Mutating an antibody Fv against the deoxyribose operon repressor

The target, a bacterial deoxyribose operon repressor: METRRDERIGQLLQALKRSDKLHLKEAATLLGVSEMTIRRDLNHKSAPVVLLGGYIVLEPRSARKVLSE

The starting Fv: VH: EVQLVESGGGLVQPGGSLRLSCAASGFTLSNYSMNWVRQAPGKGLEWVGEILAFTAIITTHYAESVKGRFTISRDDSKNSLYLQMNSLKTEDTAVYYCARDLYFYLRGGSYQNGMDPWGQGTTVTVSS VL: DIVMTQTPLSLSVTPGQPASISCKSSQSLEFIKGIDLLNWVLQKPGQSPQRLIYEASNRASGVPDRFSGSGSGTDFTLKISRVEAEDVGVYYCMQDLRLPTFGQGTKLEIK

In silico complex, binder last:
């Protein structure tokens, strides 16, 4: 059985195809879950998305830039 | 078994309106993002717009050529997708297809991406 | 918008011979590492479009082994190792990294 985390990561990836970034509050509203749930999902090391400065973005290919927030 | 059937095409004058329907069978339409794609006579394929699955808020996007004039909606109880076309122009003359977006990302691999299936199409003619 | 450019726009092939179609995008189609969102679609005469290839190189269910896709970034190729009569139609590349856009199409004919 697939986990709900994997489904939510897939939904975030679909949303990121239409916007280069997604604010954490927007993602929570979009998926109908808490911001904490999204944060836990993104702490999963295999997820291809990162949280930078309050925004969810695709993991950069060449270098990571971590913004304080 | 999985099928999409468009309907509602016809002849309409410039400035008129038309509503296309796309009935889905063999799958639950609301579980998938859905697309409208059109093909003008003798021309290639042109994406028209989409309605995304997996959102608590209805999320749609449109090609610039139709933005503000076309509206995509769905009715989950009828397992159907709709395209409301307003302020029609002669350049909107085309066969209109609906198509299911298959993309789902799962850890350990993606299932598929791309449009599958496509409907058989419904013809819209905008002419004086 | 991402512009998709196909070459050639028309191709006439003797049955049993190979065919090759190029698709170039105005931007890289890499979504996540190793995954390019480039699709190939076939529209046979009088029919609706049908999916052939997804993620640049994966054949859709029911597509014969003679079809193969390759490429990455901005340069992609569809190959048919031995063309058969049933392969006639118009081939489109399509990207769905952003708002979807199609190439102009390549018409394949048998001579």

The site is mostly helical. Target Arg18 forms a salt bridge with VH Glu50, target Leu13 and Lys17 lie against VL Phe31, and target Gln11, Thr29 and Leu30 meet CDR-H2. Numbering is sequential along each chain.

All structures and effects on binding are computed, not measured. Each design is compared with the parent, the best design so far.

What does VH A56S do in CDR-H2?

Result: Predicted binding is unchanged. Alanine's backbone hydrogen bond with target Leu30 fades to a slight contact. VH Phe104 gains target Leu13 while VH Tyr105 loses target Ile9, so the shifts may balance.

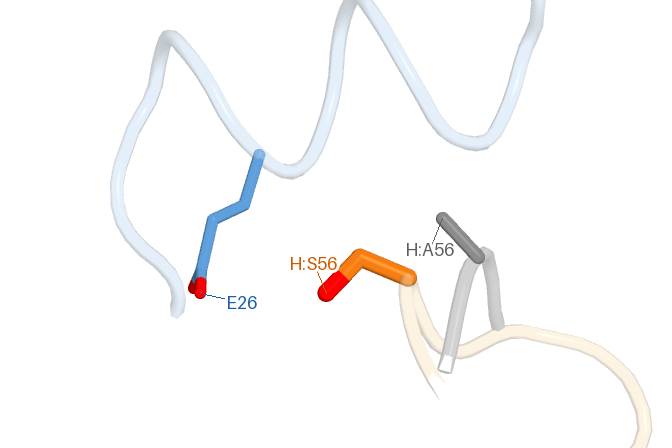
VH A56S near target Glu26, with the old binder laid onto the new pose (old side chain gray, new orange, target blue). Throughout, dashed lines are the polar contacts of just the one model drawn; only those that persist from model to model count as bonds in the text.

How do VH E50L, VH Y111I and VL S28T fare together?

Result: Predicted affinity is lower, and the pose is uncertain. Leucine cannot keep the salt bridge to target Arg18, a plausible but unisolated cause. The other two positions have little target contact in the parent.

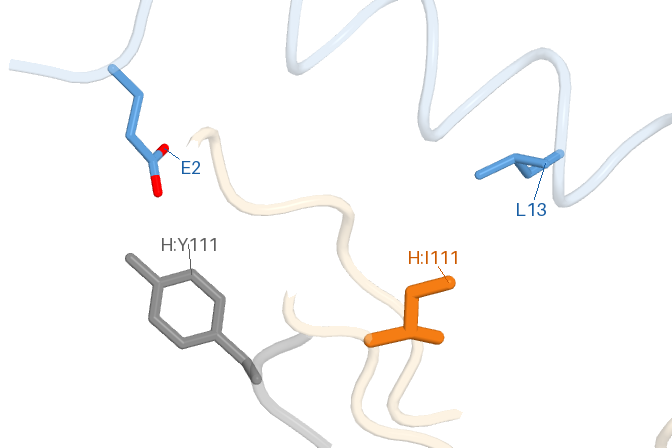
VH Y111I laid onto the parent's pose, with target Glu2 and Leu13.

What follows from VL L37T in CDR-L1?

Result: It is predicted to weaken binding. Leucine rests against target Lys17, whereas threonine makes no steady contact, probably because it is too short to cover lysine's hydrocarbon stem.

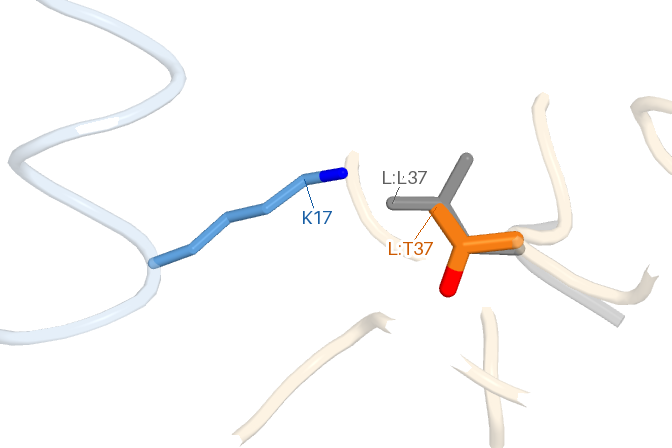
VL L37T with target Lys17.

What about VH A56K with VL R98Q and P100D?

Result: This design is predicted to bind worse and cannot be placed reliably. In the parent, VL Arg98 forms a salt bridge with target Asp20, which neutral glutamine cannot. Changes beside target Leu30 (VH 56) and Arg18 (VL 100) may also contribute.

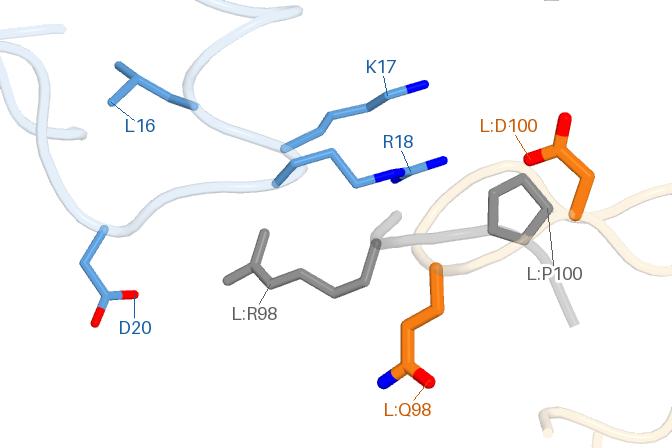
VL R98Q and P100D with target Leu16, Lys17, Arg18 and Asp20.

How does VH L106H affect CDR-H3?

Result: Predicted affinity stays about level. Leucine has no steady partner and histidine only grazes target Asp6, suggesting a peripheral position. VH Tyr103 gains contact with target Gly10, without evident benefit.

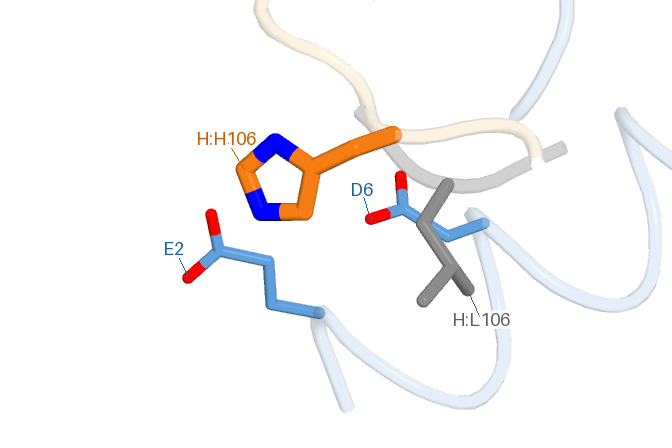
VH L106H with target Glu2 and Asp6.

What happens with VH Y103F in the same loop?

Result: Predicted binding is unchanged. Tyrosine lies against target Gln14 and hydrogen-bonds to it through the backbone. Phenylalanine lacks that bond but contacts target Leu13, Gln14 and Lys17, so the hydroxyl seems dispensable.

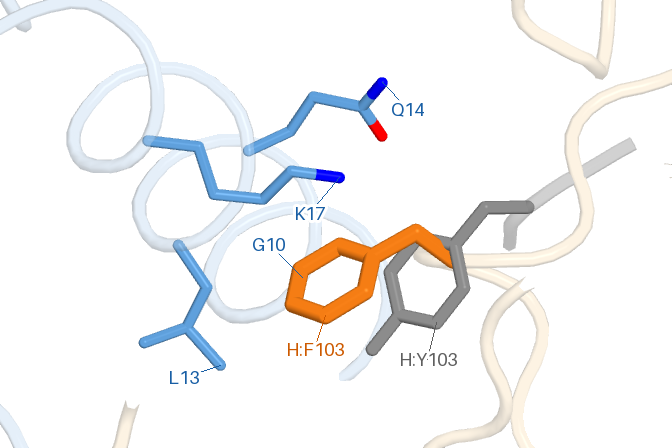
VH Y103F with target Gly10, Leu13, Gln14 and Lys17.

What does VL R98Y do in CDR-L3?

Result: It is predicted to impair binding, leaving the pose in doubt. Arginine pairs with target Asp20, and its backbone hydrogen-bonds to target Arg18. An uncharged ring probably cannot replace that charge pairing.

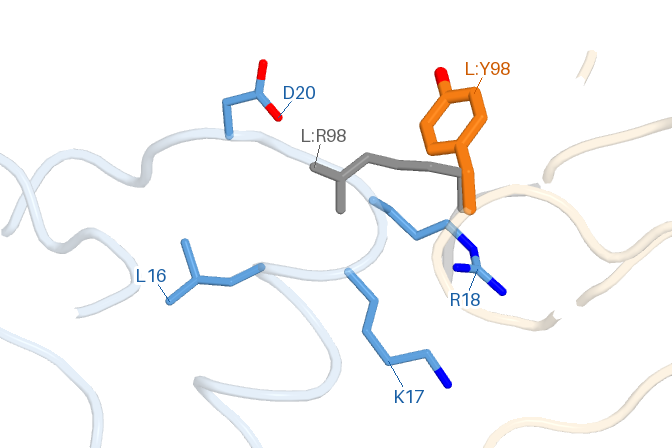
VL R98Y with target Leu16, Lys17, Arg18 and Asp20.

How does VH E50W fare with VL F31V and R98D?

Result: Predicted affinity is far lower, with no dependable pose. Target Arg18 and Asp20 both lose their salt-bridge partners, and the new aspartate may repel Asp20. Valine also removes the ring beside target Leu13. Each mutation's share is unknown.

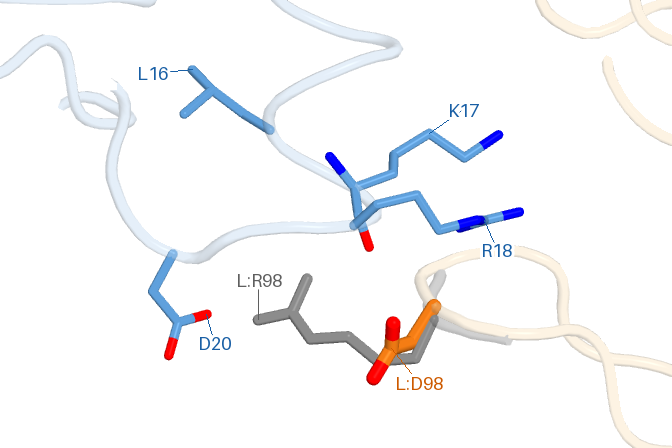
VL R98D laid onto the parent's pose, with target Leu16, Lys17, Arg18 and Asp20.

What about VL F31I in CDR-L1?

Result: Predicted binding is reduced. Phenylalanine spans target Leu13, Lys17 and Leu58. Isoleucine's placement is uncertain, but a branched chain may cover this patch less well than a flat ring.

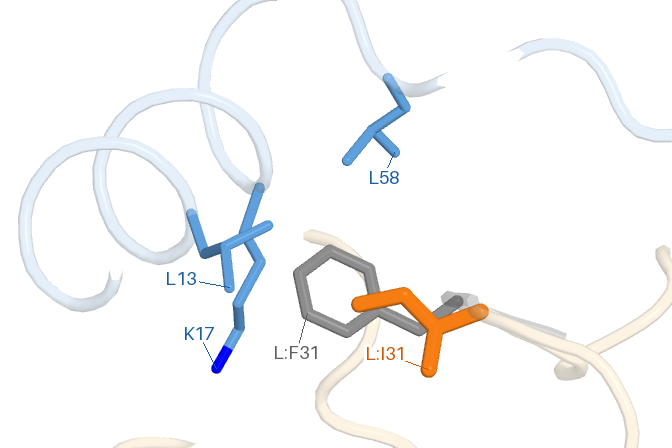
VL F31I laid onto the parent's pose, with target Leu13, Lys17 and Leu58.

What does VH L106K change?

Result: The design is predicted to bind about as well as the parent. Lysine only brushes target Asp6, forming no salt bridge. VH Tyr103 gains target Gly10, while VH Arg107 nears the like-charged target Arg5.

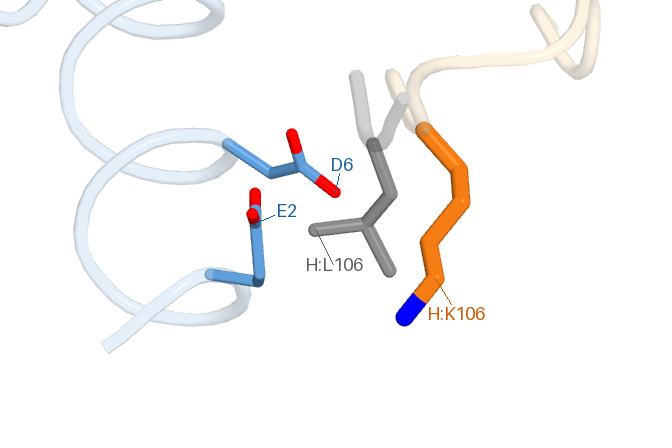
VH L106K with target Glu2 and Asp6.

How do VH F54Y, VH Y103T and VL F31Y combine?

Result: They are predicted to weaken binding greatly. The parent's three rings meet target Gln11, Gln14 and the Leu13 patch, respectively. Losing a ring or burying a hydroxyl could be costly, but the pose is too uncertain to tell.

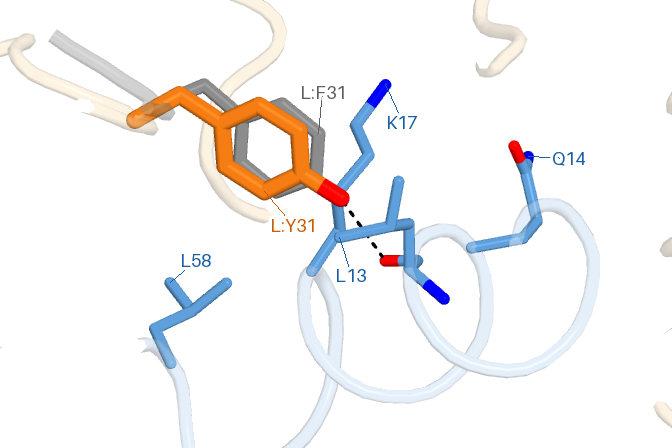
VL F31Y with target Leu13, Gln14, Lys17 and Leu58.

What does VL P100D do alone?

Result: Predicted affinity is lower, and the pose is unsettled. Proline hardly reaches target Arg18, so contacts do not explain this. Its rigid ring may help shape CDR-L3.

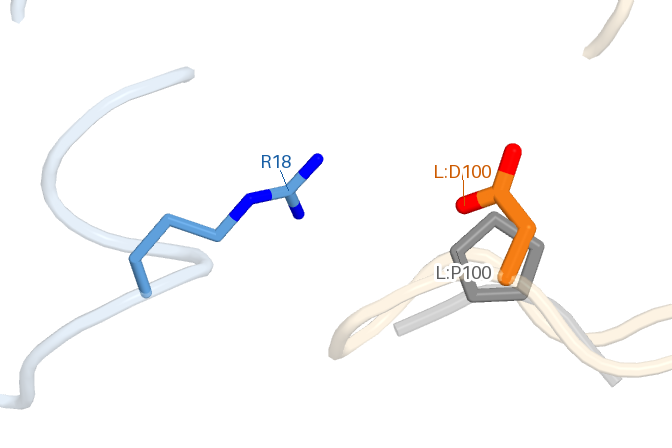
VL P100D with target Arg18.

What about VH A56R and L106G with VL E30L?

Result: Predicted binding is about the same. Arginine keeps the backbone bond with target Leu30 and reaches target Gly32, while glycine skims target Asp6. Leucine gives up the salt bridge to target Arg61. New contacts, VH Tyr111 with target Gln14 and VL Ile32 with target Leu13, may compensate.

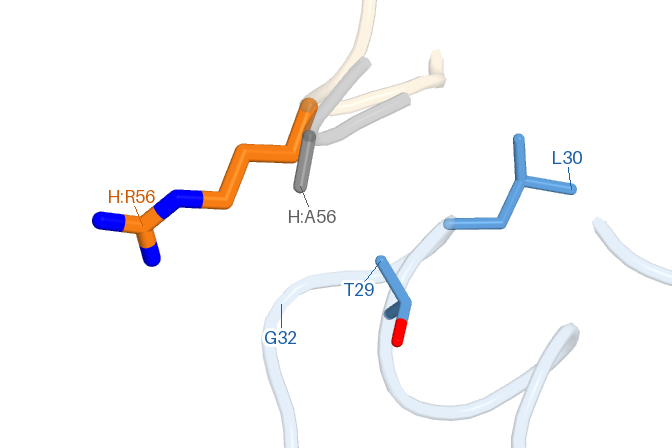
VH A56R with target Thr29, Leu30 and Gly32.

How does VL L99W fare in CDR-L3?

Result: It is predicted to impair binding. Leucine sits against target Arg18. Tryptophan yields no reliable pose, perhaps because its bulk crowds that arginine.

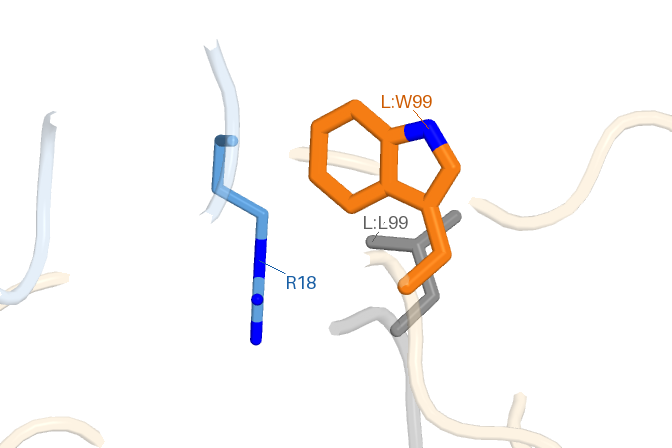
VL L99W with target Arg18.

What does VH L52Q do in CDR-H2?

Result: It is predicted to improve binding greatly, and this design replaces the starting Fv as parent. Leucine has no steady contact, whereas glutamine lightly touches target Gln14 and Arg18, and the VH Thr55 backbone gains a hydrogen bond to target Gln11. An amide may suit these polar neighbours and let the loop settle, though such modest contacts do not fully explain the gain.

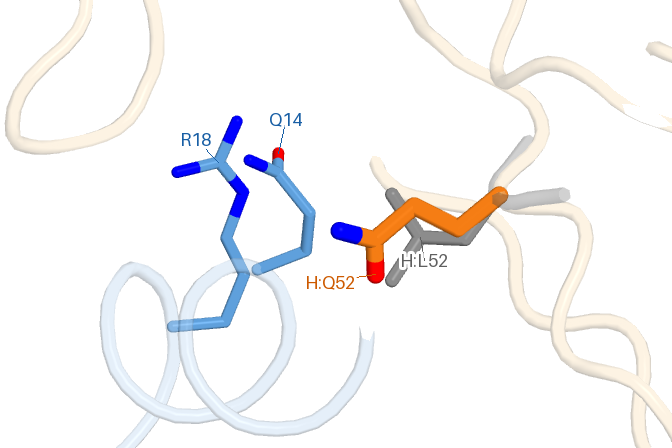
VH L52Q with target Gln14 and Arg18.

What follows from adding VH A53V, F54Y and I57L?

Result: Predicted affinity is higher, and all three carry forward into the new parent. Unlike alanine, valine makes a backbone hydrogen bond to target Gln14. Tyrosine keeps phenylalanine's contacts with target Gln11, Gln14, Ala15 and Leu30, adding a hydrogen bond to the Ala15 backbone. Leucine, like isoleucine, covers target Thr29 and Leu30, and VH Gln52 now rests against target Gln14. Extra hydrogen bonds with packing preserved may explain the gain, but no mutation can be credited alone.

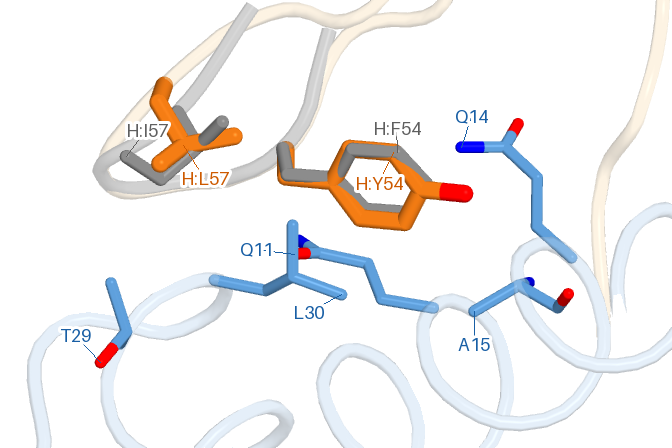
VH F54Y and I57L with target Gln11, Gln14, Ala15, Thr29 and Leu30.

What follows from adding VH Y54L, Y103N and R107M?

Result: This design is predicted to bind far worse. Leucine keeps target Gln11 and Leu30 but loses Gln14 and Ala15. Asparagine hydrogen-bonds to target Gly10 and Gln14, yet both it and VH Tyr105 lose packing against Gly10. Methionine trades the salt bridge with target Asp6 for a backbone hydrogen bond. Together these losses seem to outweigh a new bond from VH Gln52 to target Gln14 and the removal of a like charge near target Lys45.

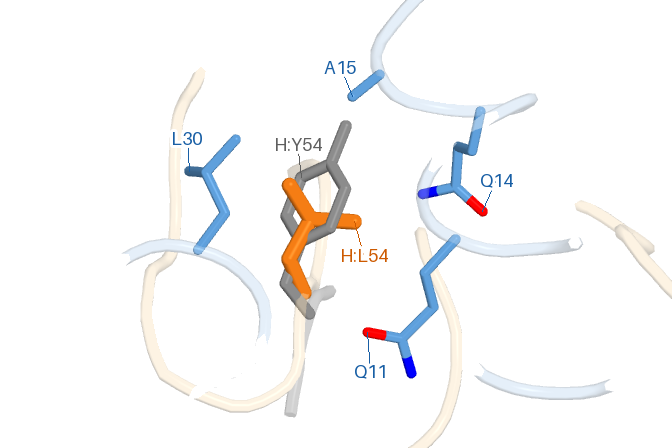
VH Y54L with target Gln11, Gln14, Ala15 and Leu30.

The best design carries VH L52Q, A53V, F54Y and I57L. It has a confidently modelled interface and is predicted to bind far better than the start.

Its sequence: VH: EVQLVESGGGLVQPGGSLRLSCAASGFTLSNYSMNWVRQAPGKGLEWVGEIQVYTALITTHYAESVKGRFTISRDDSKNSLYLQMNSLKTEDTAVYYCARDLYFYLRGGSYQNGMDPWGQGTTVTVSS VL: DIVMTQTPLSLSVTPGQPASISCKSSQSLEFIKGIDLLNWVLQKPGQSPQRLIYEASNRASGVPDRFSGSGSGTDFTLKISRVEAEDVGVYYCMQDLRLPTFGQGTKLEIK

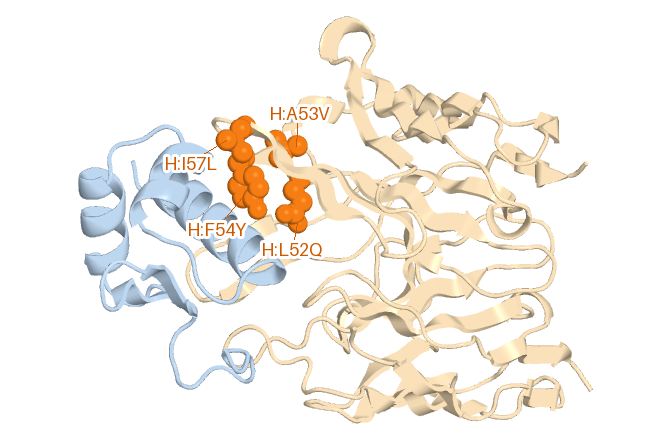
The final complex, target pale blue and binder pale orange, with side chains that differ from the start as orange spheres.

The predictions favor a CDR-H2 that hydrogen-bonds to the target helix around Gln11, Gln14 and Ala15. Glutamine at VH 52 has the clearest support, while VH Val53, Tyr54 and Leu57 are favored as a set. They also favor keeping complementary charges, VH Glu50 for target Arg18 and VL Arg98 for target Asp20, although the glutamate is only changed in combinations.

Around target Leu13, Lys17 and Arg18, the preference is for fitted nonpolar side chains: phenylalanine at VL 31, leucines at VL 37 and 99, and probably a ring at VH 103. VH 56 and 106 tolerate several residues. The changes to avoid, by these predictions, are removing either charge pair, shrinking VL 31 or 37, enlarging VL 99, replacing VL Pro100 with aspartate, and giving up the VH 54 and 103 rings together with VH Arg107.